User: The target is a PTS EIIB type-2 domain-containing protein from Bacilli, possibly just one domain of it.

Target sequence: MSVNLLFVCGTGVATSTAVAQTVTKYLKEKGIKDLKYKQTNVSSVQSNVEGVDLVVSTTNIPYDITPPVVNGLPILTGANQNKTLEEIYNILMRGRE

Starting minibinder, 63 residues: SKKRENFTPEEMLAILEEMKKSPELQKIAIELAEEALASGDPDADKKFMVKAAEAYEKAKAAQ

Where does the binder sit?

Model: The site includes the target's loop G10 to G12, the following helix with A14, T15, T17 and A18, the loop T58 to N60, and the stretch from N71 to A79. The binder meets it with three helices and the loop between the second and third. All structures and outcomes here are computed rather than measured, with each shift in binding reflecting how a structure prediction model scores that variant's interface.

User: What happens with L to M at position 37 together with K to R at position 46?

Model: This variant is superior by the score and becomes the current lead. In the binder's second helix, L37 touches target N71 and L73; the flexible methionine keeps both and also reaches T58 and T59. In the third helix, position 46 trades target V13 for T11, while binder D45 stops resting against target T15. Since the changes come together, this variant cannot assign credit to either.

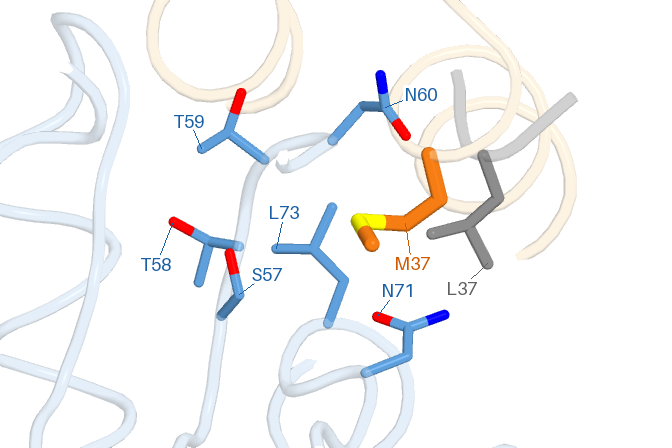
L to M at position 37, with the old side chain gray, the new one orange, and target residues including T58, T59, N71 and L73 blue. In every panel, a dashed line is a polar contact in that particular model; a bond that most other predictions lack is treated as absent in the text.

User: And M to V at position 12?

Model: It is expected to enhance affinity and is carried forward. This first-helix position keeps target A14 and T15 and adds A18, while binder F48 gains contact with target T15. A compact hydrophobic group plausibly fits this surface of small side chains better than a long one.

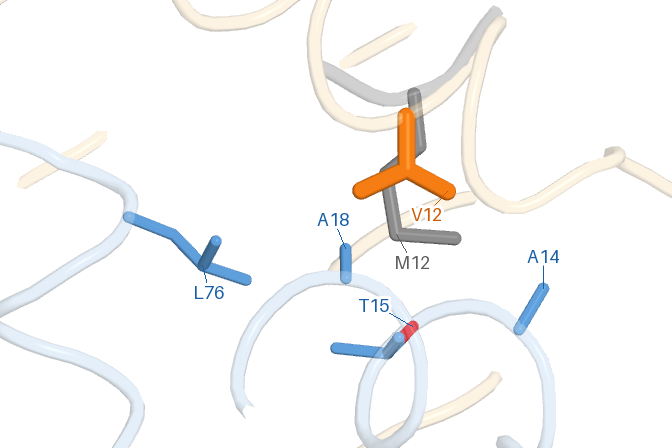
M to V at position 12, beside target A14, T15 and A18.

User: What about D to L at position 45?

Model: That is predicted to be severely damaging. In the current lead, D45 in the third helix hydrogen-bonds to the backbone of target G10, T11 and G12 and to T58, and its own backbone bonds to target T15. With leucine, no reliable placement emerges. A carboxylate suits a loop that offers backbone NH groups, and leucine's similarly sized side chain would presumably leave them without a partner.

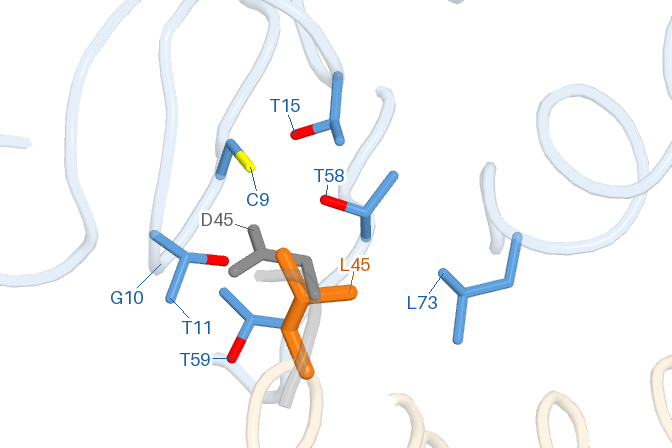
D to L at position 45, among target C9, G10, T11, T15 and T58.

User: How does P to M at position 9 fare?

Model: It is predicted to be advantageous, and this variant becomes the current lead. The first-helix proline lies against target A14 and T17, whereas methionine meets T17, A18 and Q21. Its longer side chain seems to help by extending along the target helix.

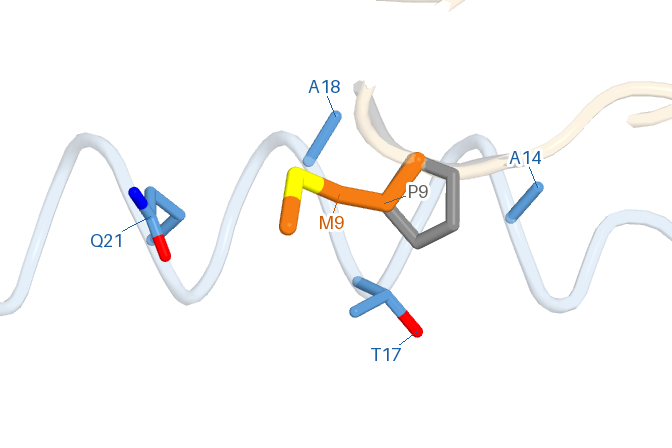
P to M at position 9, beside target A14, T17, A18 and Q21.

User: And M to H at position 9?

Model: By the score, this is far inferior. Histidine retains target T17 and A18 but misses Q21. Elsewhere, binder N6 and F7 pick up target G12, with F7 also touching V13, while binder V12 loses target A14 and A18 and binder A29 loses target T77. The stiffer, more polar ring may shift how the first helix sits, and the new contacts evidently do not compensate.

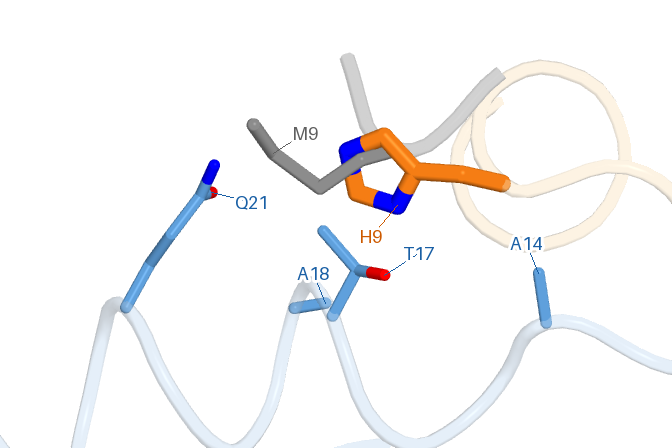
M to H at position 9, near target T17, A18 and Q21.

User: What about M to P at position 9 combined with K to R at position 20?

Model: The pair is expected to reduce affinity, so neither is kept. Proline touches target A14, T17 and A18 but gives up Q21. Farther along the first helix, arginine keeps lysine's contact with target T77, adds G78 and hydrogen-bonds to the backbone of L76. The earlier comparison at position 9 makes proline the likelier cause.

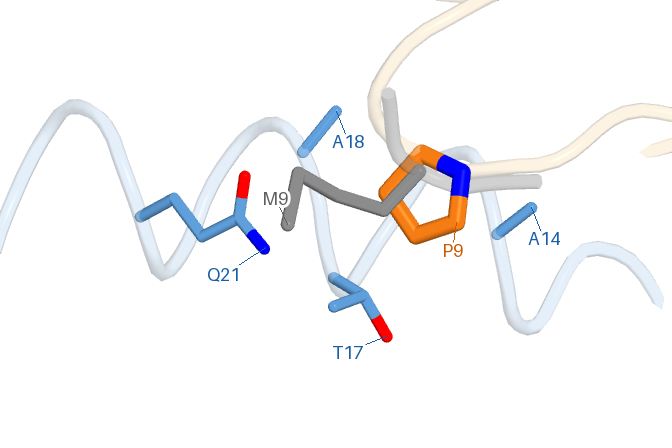
M to P at position 9, alongside target A14, T17, A18 and Q21.

User: What does K to R at position 20 do alone?

Model: It is predicted to be tolerated, scoring about the same, and the current lead keeps lysine. Arginine still touches target T77 and again bonds to the backbone of L76. An extra hydrogen bond need not bring a gain, perhaps because it only replaces one with water. This result also points to proline as the liability in the preceding pair.

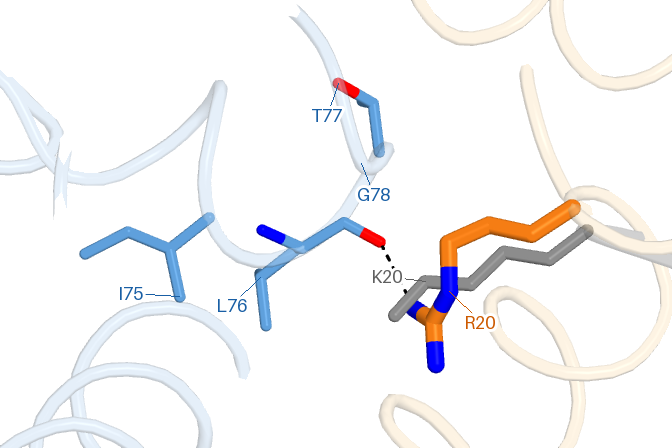
K to R at position 20, near target L76, T77 and G78.

User: How about L to I at position 13?

Model: This is expected to reduce affinity sharply. Both side chains touch target A18 from the first helix, so the contacts do not explain the drop. Isoleucine branches closer to the backbone, which might disturb the helix or its fit.

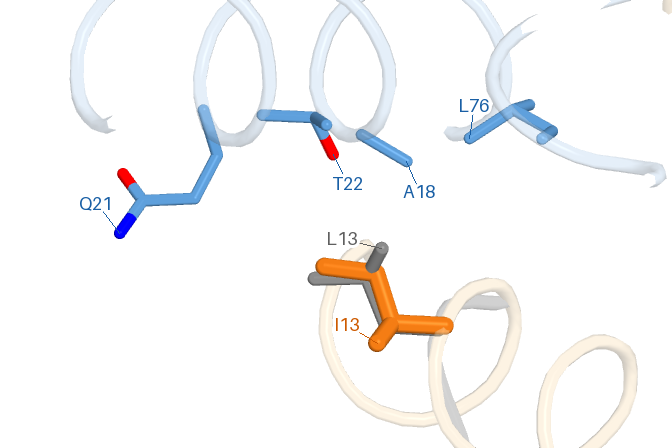
L to I at position 13, with target A18, Q21, T22 and L76.

User: And R to Y at position 46?

Model: The variant is inferior by the score. Tyrosine lies against target T11 just as arginine does, leaving no lost contact to blame. Arginine's charge or flexibility may matter, but that is conjecture.

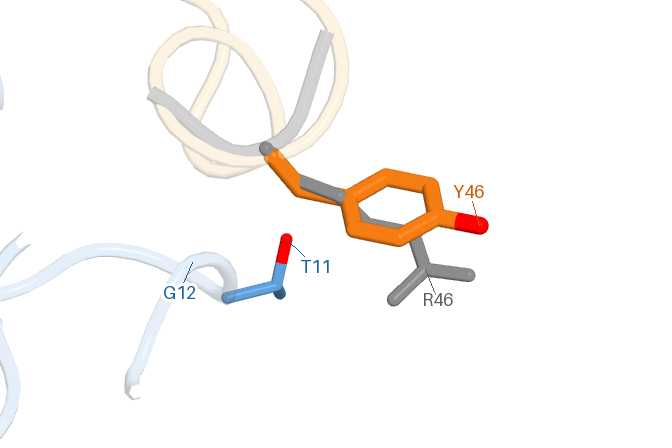
R to Y at position 46, beside target T11 and G12.

User: What comes of M to I at position 37?

Model: The change is predicted to be neutral, so methionine stays. In the current lead, M37 now touches target N71, L73 and P74. Isoleucine keeps N71 and P74 but loses L73, while binder D45 settles against target T15. This position appears to have room for different hydrophobic shapes.

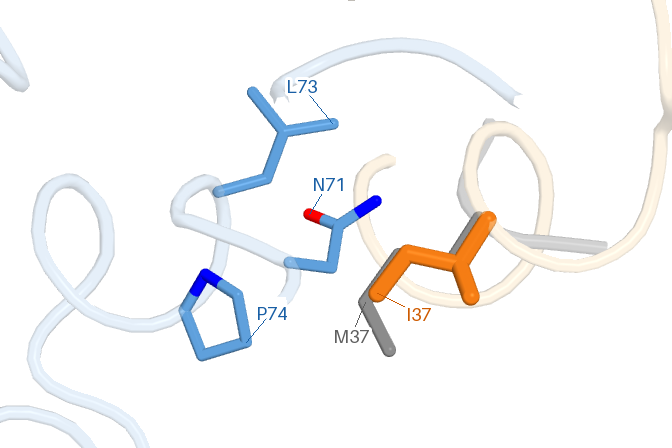
M to I at position 37, near target N71, L73 and P74.

User: What about K to T at position 20?

Model: It is predicted to be strongly damaging. Threonine still touches target T77, so the contacts alone give no reason. Since lysine and arginine score alike, the position may need length, positive charge or a residue more comfortable in a helix than threonine.

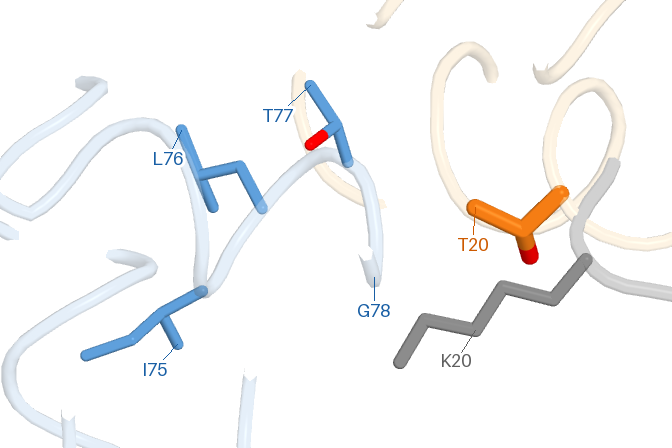
K to T at position 20, alongside target L76, T77 and G78.

User: And F to T at position 48?

Model: The score rates it far inferior. From the third helix, the ring of F48 spans target T15, L73 and T77, linking separate parts of the site. With threonine, the binder's placement becomes uncertain. A small polar side chain probably cannot fill the space that the ring occupies.

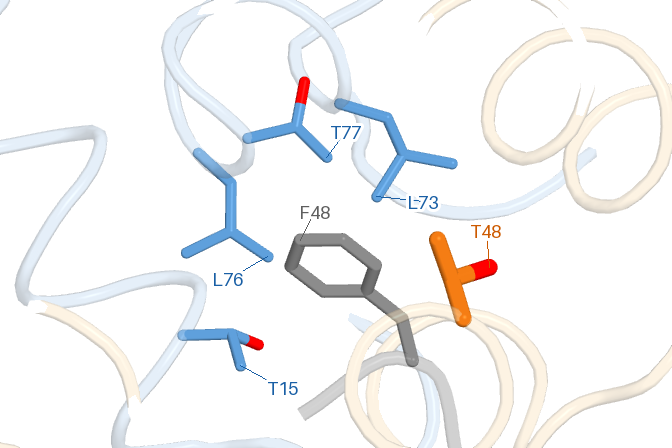
F to T at position 48, among target T15, L73, L76 and T77.

User: How does V to Y at position 12 turn out?

Model: It is expected to reduce affinity greatly. Valine nestles against target A14, T15 and A18, but tyrosine finds no consistent partner. Binder M9 slides from target T17, A18 and Q21 to V13 and A14, and the backbone of binder A36 gains a hydrogen bond to target N60. The ring seems too bulky, forcing the binder to shift, which agrees with valine also outscoring the larger methionine.

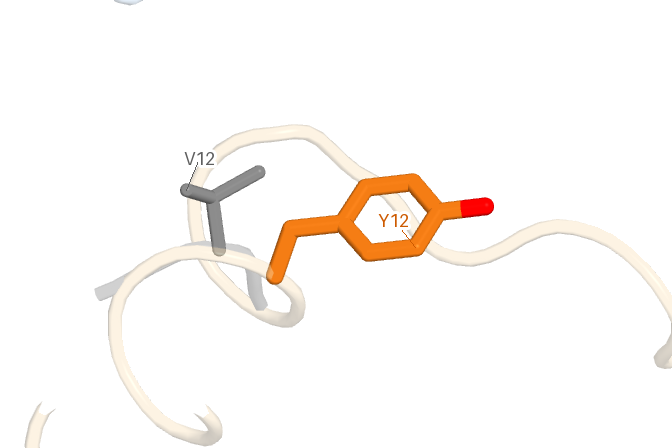
V to Y at position 12, with the old binder overlaid on the new pose and no target residue near enough to draw.

User: What happens with Q to N at position 26?

Model: That is predicted to be highly damaging. Q26, in the second helix, hydrogen-bonds to the backbone of target T77, whereas asparagine bonds to that of G78. Binder A29 and F48 both lose target T77, although binder I30 gains it. The same amide on a shorter arm apparently alters the fit around that threonine.

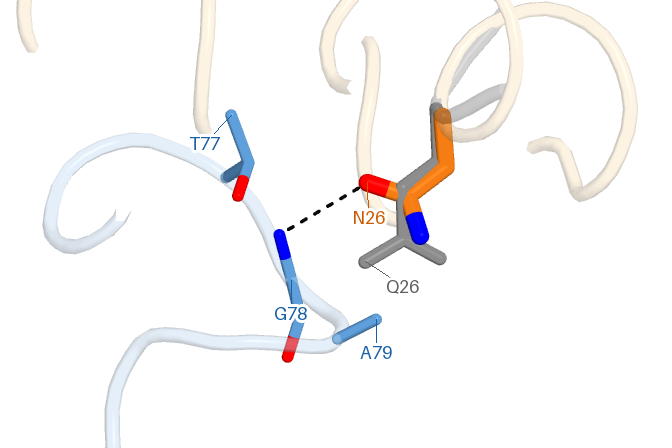
Q to N at position 26, beside target T77, G78 and A79.

User: And P to V at position 42?

Model: By the score, it is inferior to the current lead. This loop position keeps its backbone-to-backbone hydrogen bond with target T11, and valine adds contact with G10, but binder D43 no longer rests against target T11. Proline's rigidity may hold the binder loop in a shape that positions its neighbors well.

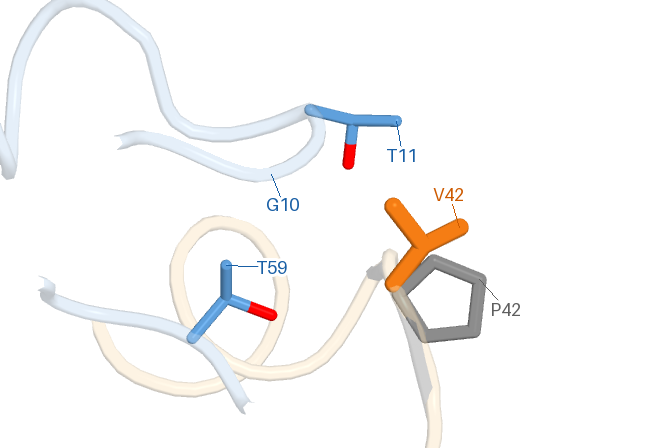
P to V at position 42, near target G10, T11 and T59.

User: What about R to K at position 46?

Model: Restoring lysine is expected to reduce affinity, so arginine stays. Both touch target T11, and the contacts do not distinguish them. With lysine and tyrosine each scoring lower, the preference may be for arginine's reach or guanidinium group, beyond charge alone. This supports R46 in the current lead, but leaves the separate effect of L to M at position 37 unknown.

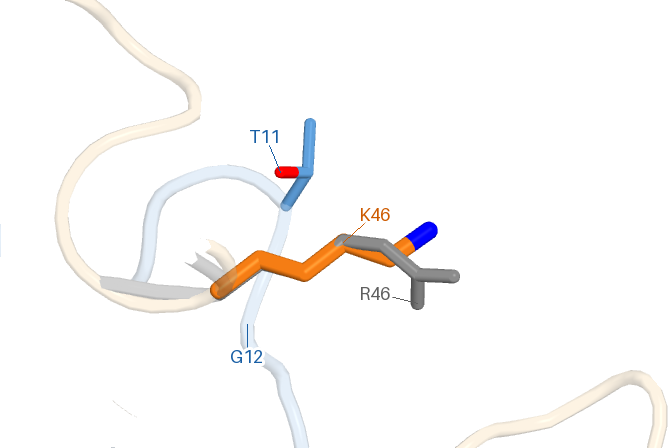
R to K at position 46, alongside target T11 and G12.

User: Which design is best overall?

Model: It combines P to M at position 9, M to V at position 12, L to M at position 37 and K to R at position 46. It is far superior to the start by the score, and its interface is predicted with confidence.

Final sequence: SKKRENFTMEEVLAILEEMKKSPELQKIAIELAEEAMASGDPDADRKFMVKAAEAYEKAKAAQ

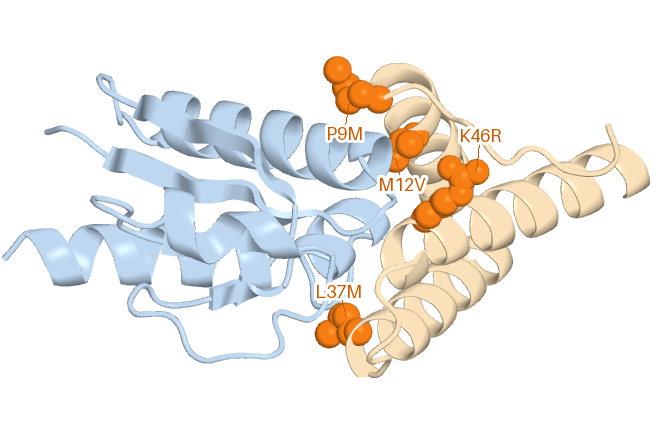
The whole final complex, with the target pale blue, the binder pale orange and the side chains that differ from the start as orange spheres.

User: What does this target want from a binder?

Model: The predictions favor a polar anchor with closely fitted hydrophobic side chains around it. At the target's G10 to G12 loop, that means aspartate at binder position 45 to accept backbone hydrogen bonds, with proline at 42 and arginine at 46. Along the target helix, they favor a long, flexible methionine at binder position 9, a compact valine at 12 and leucine at 13. Around target L73 to T77, they favor phenylalanine's broad ring at binder position 48, glutamine's reach at 26, a long basic side chain at 20, and methionine or isoleucine at 37.

The largest predicted penalties come from making the anchor hydrophobic, putting histidine at 9 or tyrosine at 12, and placing threonine at 20 or 48. Even conservative changes, L to I at position 13 and Q to N at position 26, are predicted to be very costly, so shape and reach appear to matter as much as chemical class.